Engineer: A tryptophan sits in a loop at this site, in a DUF4174 domain-containing protein from Cyanophyceae. We have a 70-residue minibinder against it.

The target sequence: MLIHPSILLLLLITATGYSIPNQFLDRGSGRLETAPTTNLVMAFNLNSYQWKNRLLLVFAPSENSPDYKRQMQLLKGQEAGFPERDLLLIEVFTEGTSRALGKTLDQADVDSIRKQFNINPQEFQTVLVGKDGKSKRRDQKPVLPEVIFQVIDAMPMRQREMHRGN

The starting binder: QLPPLGSDDPFETIMALFREYQASTDPAARRALLEQIRNPVEALDAQGLPFPPKYREAEAEIRRLLREAR

Modelled complex:
């Protein structure tokens, strides 16, 4: 089910309208801007976060998944720990509105991310990605944020960040 | 078993790429390796994270190569 896509920075934008495919509408229609996010949509590229951010990817079938809801409940009250660690939350749903940084991801990005991490459409999984762009931890059940933070805080680059000013 | 808890050290990543650069004789591969080195170097600079002193000579050479490749 297609839902509002995210804004893409680098590549031609995927249309998110509820209308008939653009091919049909472009047969001389006056709907030249029927791809409403075309000018504002940016390609979502995980490589753009390399060396800048860590990522916590949360994969679920939908927002209604019990494991997803439990994961979000566990994250409540821990939000300050994310910017402290340059950690970004990316929510990837098979059905529903996938999000990164509060922005909607389009279906092409969702499919690409799912394939990159080899996630089955019907499974829940969290993946911690370090600043080097590599997966550091995978969990197939909701994970305590403290566990994720402990893994990050043990990383050499995180240790350097905490002692910045050397 | 939990995976190793350490992250890749960005300076080890840079040094590994630099060793590949030094070993390569293919101009296109050398250019591509320099661009791969540029990303972490610029990110570390932006974050105020200096090279360890033990890499001082390598850092100087890397920065020279990056300037010449602009």

How do they meet?

Analyst: All structures and changes in binding here are computed, and no measurement confirms them. That tryptophan, the target's Trp51, is flanked by the binder's Pro10 and Thr13 from helix 1 and Pro40 and Ala43 from helix 2. The binder's Gln47 hydrogen-bonds to the Trp51 backbone, and its Leu49 rests against the target helix carrying Met157 and Arg160.

Engineer: Each round makes swaps in the template, the best binder so far. What comes of Asp8 to Asn, Ala43 to Arg and Leu49 to Phe?

Analyst: Predicted affinity decreases sharply, so the template stays. No reliable pose emerges. In the template, Ala43 lies against the target's Trp51 and Leu49 against its Met157 helix, so bulkier side chains may crowd both spots. Asn8 also removes a charge beside the target's Asp132, and these effects cannot be separated.

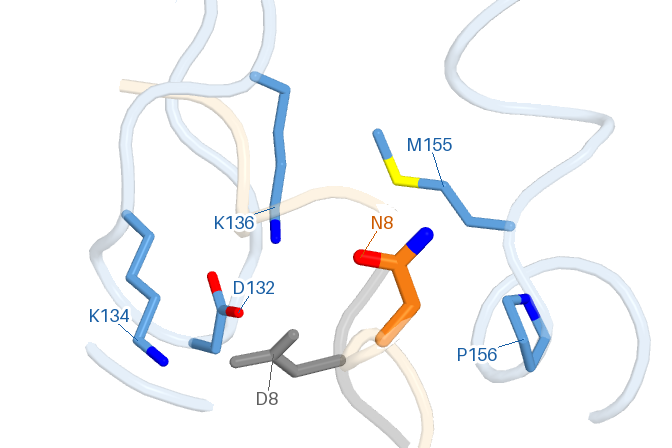
Asp8 to Asn, overlaid on the earlier pose near Asp132, Lys134 and Lys136, with the old side chain gray, the new one orange and target residues blue. Dashes in these pictures mark polar contacts in a single prediction; the text counts only contacts that most of the models share.

Engineer: What about Ser7 to Asn and Asp8 to Glu, in the loop before helix 1?

Analyst: Predicted affinity increases, and this becomes the template. Asp8 merely leaned on the target's Asp132. Glu8 forms a salt bridge with the target's Arg54, packs against Lys131, Met155 and Met157, and hydrogen-bonds to the backbones of Lys131 and Met157. Its extra methylene plausibly supplies the reach. Asn7 settles on the target's Pro156, which Ser7 only brushed, and may contribute too. The pose shifts, and the binder's Asp9 loses its salt bridge to the target's Arg160.

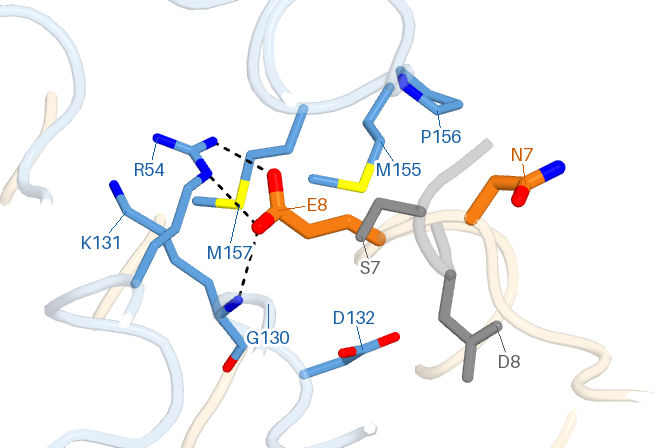
Asp8 to Glu and Ser7 to Asn, with the target's Arg54, Lys131, Pro156 and Met157.

Engineer: And Glu8 to Tyr, Thr13 to Ile and Pro50 to Gly?

Analyst: This is expected to be a much weaker binder and is dropped. With no dependable pose, I can only infer why. Tyrosine cannot replace the charge pairing with the target's Arg54, Ile13 adds bulk beside its Trp51, and glycine may loosen a binder loop where Pro50 made no lasting contact.

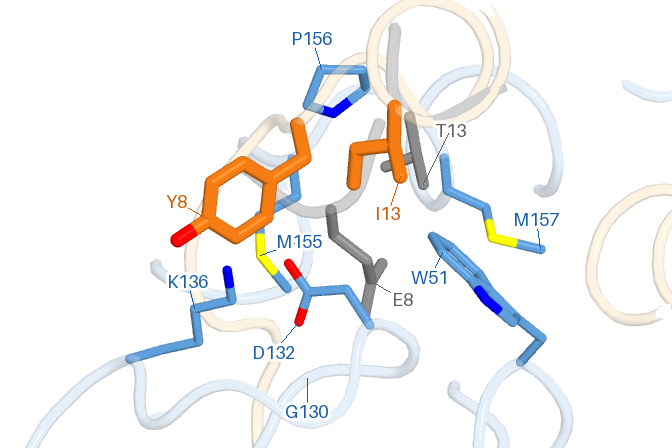
Glu8 to Tyr and Thr13 to Ile, overlaid on the earlier pose near the target's Trp51, Asp132 and Met157.

Engineer: How do Gly6 to Asp, Asn39 to Lys and Pro40 to Ile fare?

Analyst: They score above the template and are all carried forward. Asp6 keeps glycine's backbone hydrogen bond to the target's Lys136 and adds a salt bridge with Lys134. On helix 2, Asn39 only grazed the target's Trp51, whereas the longer Lys39 hydrogen-bonds to its Gln50 and the backbone of its Asn47. Ile40 packs against Trp51 as proline did, and may suit a helix better. Any of these could account for the gain.

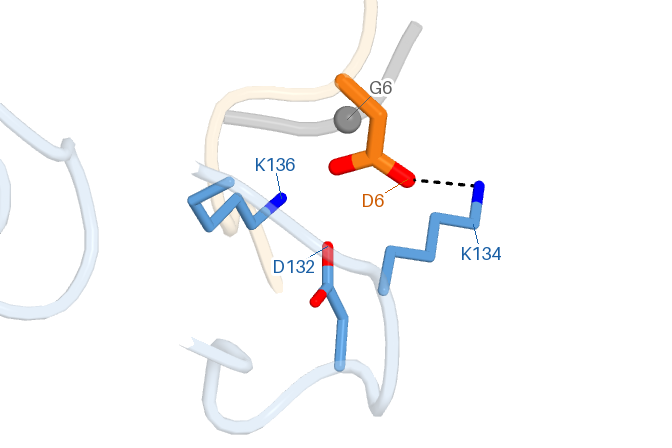
Gly6 to Asp, with the target's Asp132, Lys134 and Lys136.

Engineer: Then Pro10 to Ser and Leu44 to His?

Analyst: The pair is inferior by the score and is not kept. Pro10 touched both Trp51 and Met157 of the target, but Ser10 reaches only Trp51. His44, like leucine, hardly meets Met157. The binder's Leu49 also slips off Met157, and its Pro52 off Arg160. Thinner nonpolar packing probably outweighs the returning salt bridge between Asp9 and the target's Arg160.

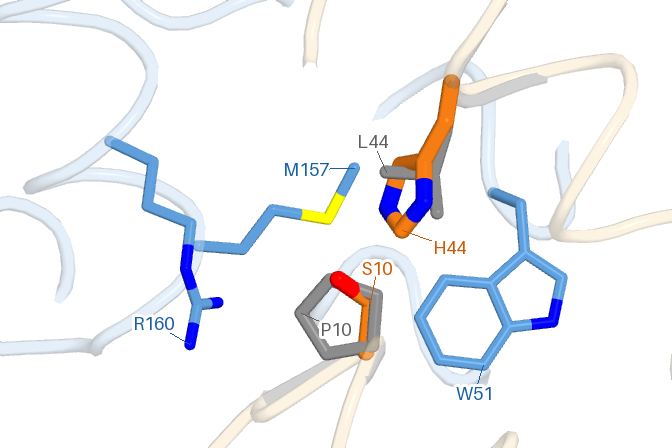
Pro10 to Ser and Leu44 to His, with the target's Trp51, Met157 and Arg160.

Engineer: What happens with Glu20 to Arg and Ala60 to Arg?

Analyst: Predicted affinity is essentially unchanged, so the template stands. These positions, on helices 1 and 3, make no sustained contact with the target before or after, which probably explains why even a charge reversal is tolerated.

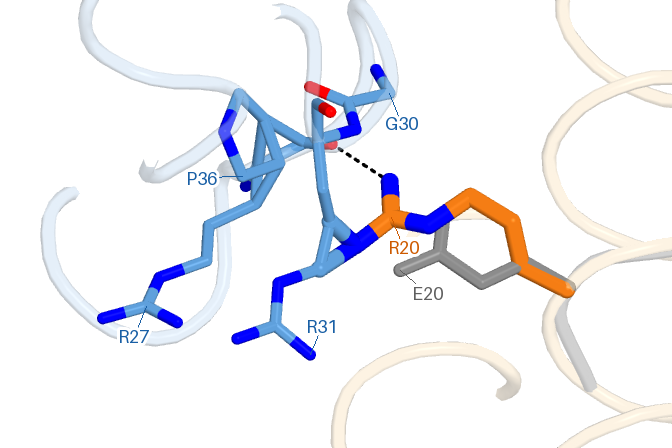
Glu20 to Arg, with the target's Arg27, Gly30, Arg31 and Pro36.

Engineer: And Ser24 to Thr with Ala28 to Glu?

Analyst: That scores about level with the template, which remains. Neither the loop position 24 nor position 28 on helix 2 engages the target. The salt bridge from Asp6 to the target's Lys134 disappears without evident cost, suggesting it is dispensable.

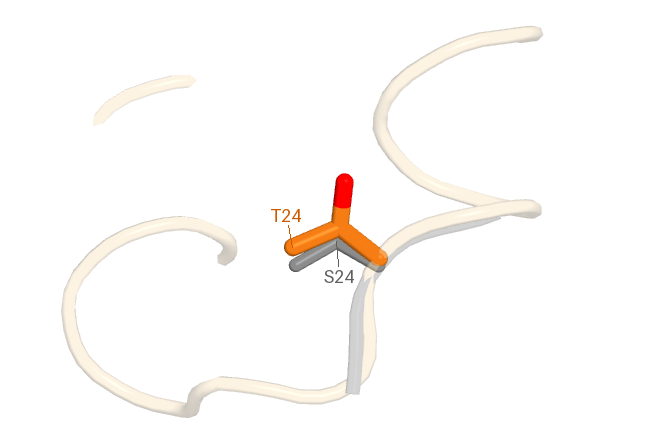
Ser24 to Thr, with no target residue near enough to draw.

Engineer: What do Ile40 to Gln, Ala43 to Gly and Leu49 to Ile do?

Analyst: Predicted affinity decreases steeply, and they are discarded. The complex has no trustworthy pose. Ile40 and Ala43 both lay against the target's Trp51. Glutamine makes that surface more polar, while glycine removes a methyl group and tends to destabilize helices. Isoleucine branches closer to the backbone than Leu49 and may fit the target's Met157 helix poorly.

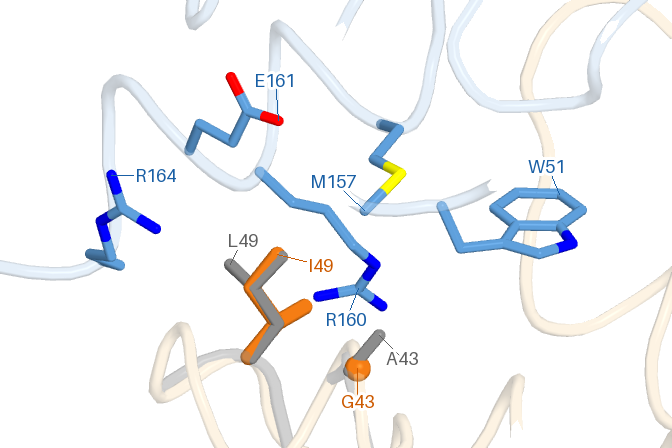
Leu49 to Ile and Ala43 to Gly, overlaid on the earlier pose near the target's Trp51, Met157 and Arg160.

Engineer: How about Asp6 to Asn, Leu44 to Ile and Gln47 to Tyr?

Analyst: The variant scores far below the template, which stays. Asn6 cannot form the salt bridge with the target's Lys134, and Ile44 loses a faint touch on Met157. Tyr47, on helix 2, hydrogen-bonds to the target's Asp86 and Lys131 and packs against Met157, Glu161 and Arg164, but gives up glutamine's bond to the Trp51 backbone. That loss may matter more than the new contacts, though it is not isolated.

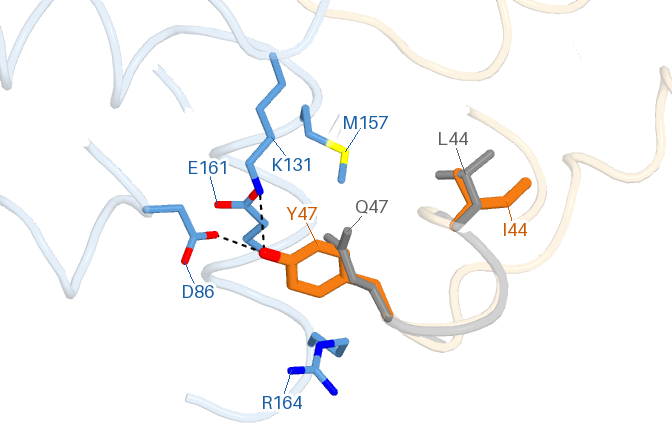
Gln47 to Tyr and Leu44 to Ile, with the target's Asp86, Lys131, Met157, Glu161 and Arg164.

Engineer: And Gln47 to Asp with Gly48 to Asp?

Analyst: A weaker binder is expected, so neither is adopted. The shorter Asp47 loses the hydrogen bonds to the target's Lys131 and Trp51 backbone, and puts a negative charge near its Glu161, where repulsion is likely. Position 48, in the following loop, only skims the target's Arg164 either way.

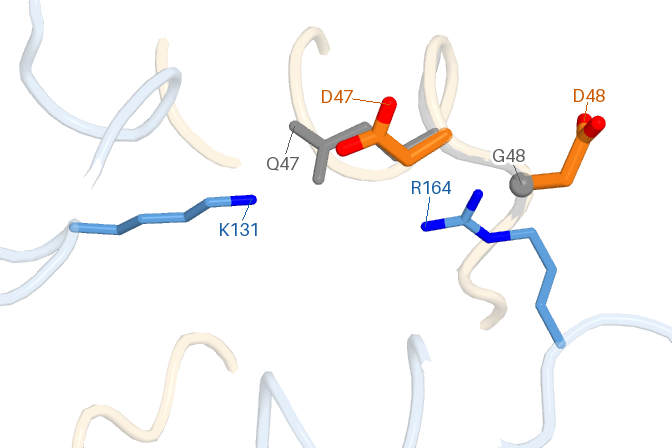
Gln47 to Asp and Gly48 to Asp, with the target's Lys131 and Arg164.

Engineer: Where do Glu8 to Val, Asp9 to Tyr and Lys39 to Ala land?

Analyst: Far below the template by the score, so they go no further. The placement is uncertain. Valine cannot pair with the target's Arg54, and alanine cannot make Lys39's hydrogen bonds to its Asn47 and Gln50. Tyr9 also brings a large ring to where aspartate rested on the target's Pro156.

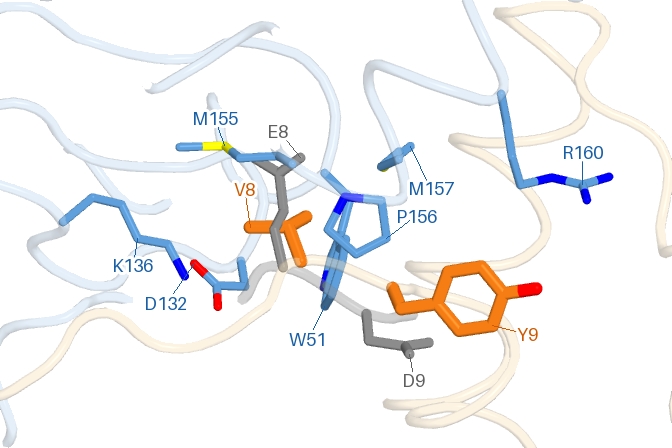
Glu8 to Val and Asp9 to Tyr, with the target's Trp51, Pro156, Met157 and Arg160.

Engineer: What about Glu8 to Gln, Thr13 to Pro and Leu49 to Glu?

Analyst: The expected binder is far weaker, and the template holds. No convincing pose is found. Gln8 has glutamate's length without the charge for the target's Arg54. Proline may distort helix 1 beside the target's Trp51, and Glu49 puts an acid where leucine packed against its Met157 and Glu161.

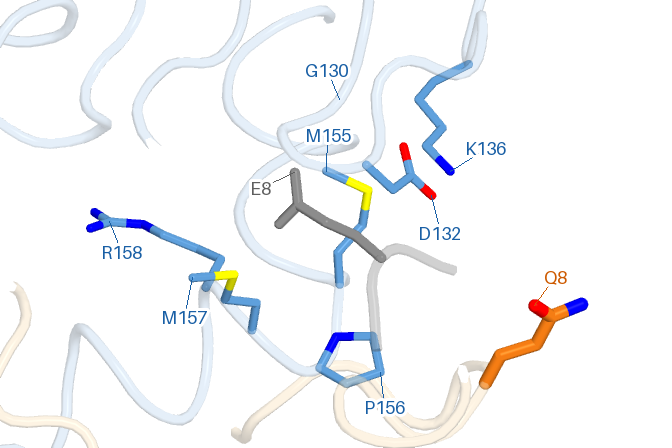
Glu8 to Gln, overlaid on the earlier pose near the target's Asp132, Met155 and Met157.

Engineer: And Glu8 to Asp, Leu44 to Phe and Pro52 to Glu?

Analyst: Predicted affinity decreases greatly, and none is retained. Asp8 keeps the charge but loses the target's Arg54 and sits near the like-charged Asp132, suggesting that length matters. The binder's Asp6 also loses its bonds to the target's Lys134 and Lys136. Phe44 finds no stable contact, and a new salt bridge from the loop residue Glu52 to the target's Arg160 does not rescue the design.

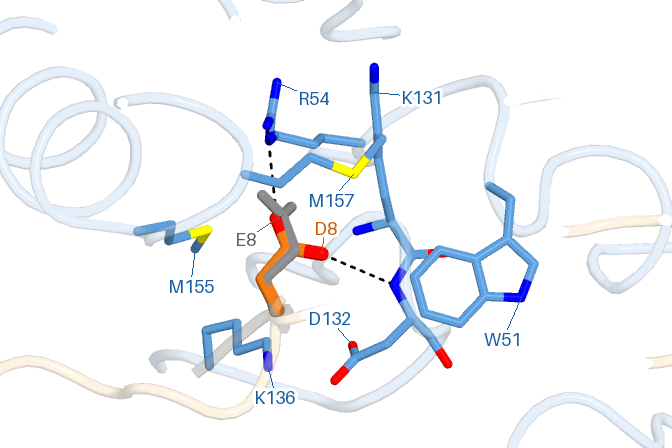
Glu8 to Asp, with the target's Arg54, Lys131, Asp132 and Met157.

Engineer: What comes of Pro3 to Ser, Leu44 to Val and Glu61 to Thr?

Analyst: This variant is superior by the score and becomes the template. Ser3 in the opening loop, Val44 on helix 2 and Thr61 on helix 3 all lack lasting target contacts. The backbone of the binder's Leu5 gains a hydrogen bond to the target's Lys134, perhaps because the loop is freer, but the contacts do not really explain the gain.

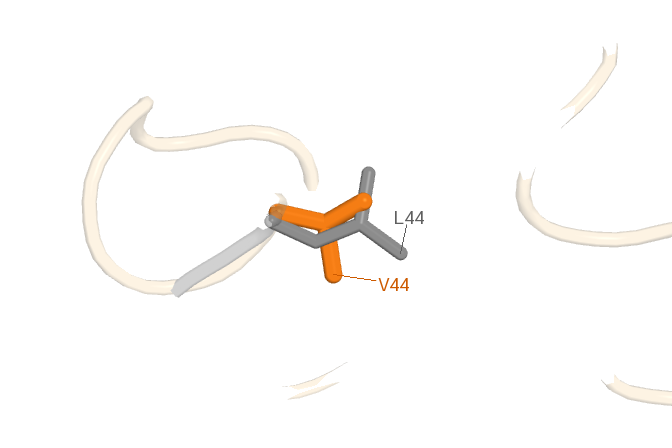
Leu44 to Val, with no target residue within drawing range.

Engineer: How do Asn7 to Ser, Glu8 to Asp and Leu49 to Phe compare?

Analyst: They score far below the template and are set aside. The pose shifts: Ser7 leaves the target's Pro156, and Asp8 again trades the Arg54 salt bridge for a place near the negative Asp132. Asp6 loses its bonds to the target's Lys134 and Lys136. Phe49 keeps leucine's partners, which points toward the restored starting residues at 7 and 8 without clearing phenylalanine.

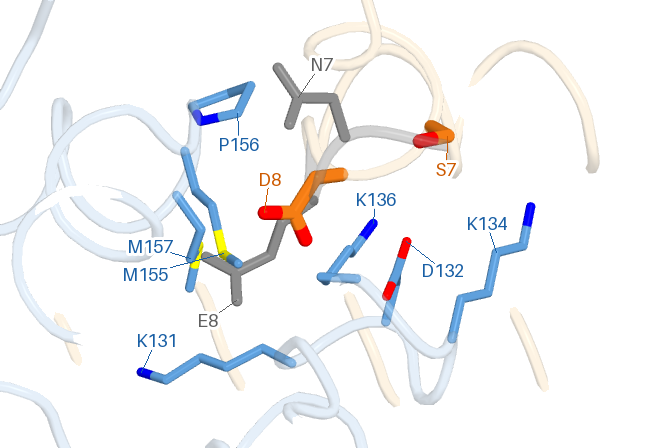
Glu8 to Asp and Asn7 to Ser, with the target's Asp132, Lys134, Lys136 and Pro156.

Engineer: And Glu8 to Gln, Lys39 to Leu and Gln47 to Thr?

Analyst: They are markedly inferior by the score, so the template is unchanged. Without a credible pose, the likely cause is lost polar anchoring. Gln8 lacks the charge for the target's Arg54, leucine's side chain cannot hydrogen-bond to its Gln50, and threonine is probably too short to link its Trp51 backbone and Lys131.

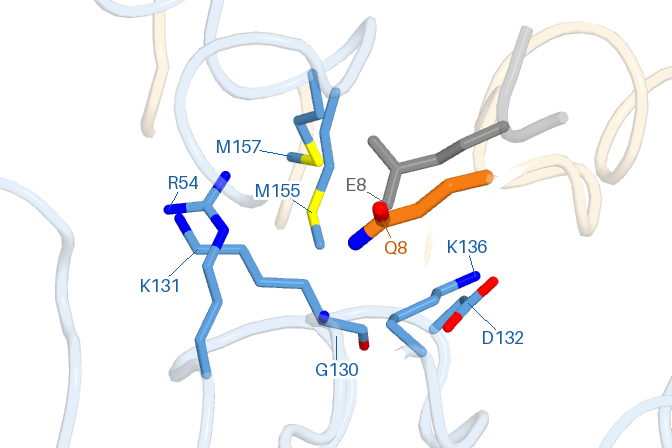
Glu8 to Gln, with the target's Arg54, Lys131, Asp132 and Met157.

Engineer: What about Asn7 to His and Pro10 to Gln?

Analyst: Predicted affinity decreases heavily, and both are left out. No pose can be trusted. Histidine may fit less well against the target's Pro156, and glutamine, like serine earlier, replaces the compact ring touching its Trp51 and Met157 with a polar side chain.

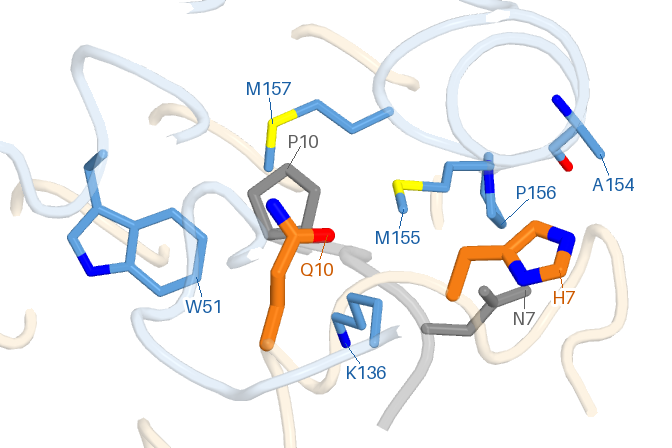
Asn7 to His and Pro10 to Gln, with the target's Trp51, Pro156 and Met157.

Engineer: Which design is best overall?

Analyst: The current template, which scores far above the start and has a confidently modelled interface. It carries Ser3, Asp6, Asn7, Glu8, Lys39, Ile40, Val44 and Thr61.

Its sequence: QLSPLDNEDPFETIMALFREYQASTDPAARRALLEQIRKIVEAVDAQGLPFPPKYREAEATIRRLLREAR

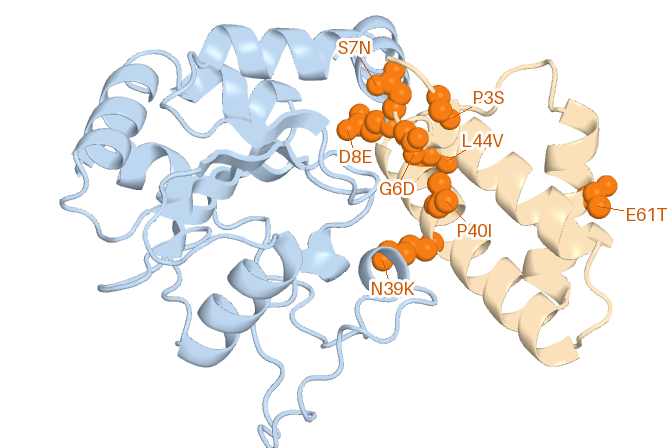
The final complex, with the target pale blue, the binder pale orange and side chains that differ from the start as orange spheres.

Engineer: So what does this target want from a binder?

Analyst: The predictions favor glutamate at binder position 8, with both the reach and the charge for the target's Arg54, alongside Asn7 against Pro156 and loop backbone bonds to Lys134 and Lys136. Around the target's Trp51 and Met157, they favor compact or aliphatic side chains: Pro10, Thr13, Ile40, Ala43 and Leu49. The binder's Gln47 and Lys39 supply long polar side chains that hydrogen-bond to the Trp51 loop and its surroundings.

Since the swaps come in groups, these individual preferences are inferences. The predictions argue against shortening or neutralizing Glu8, placing short acids beside the target's Asp132 or Glu161, replacing Pro10 with a polar residue, and changing the size or polarity of Ala43 or Leu49.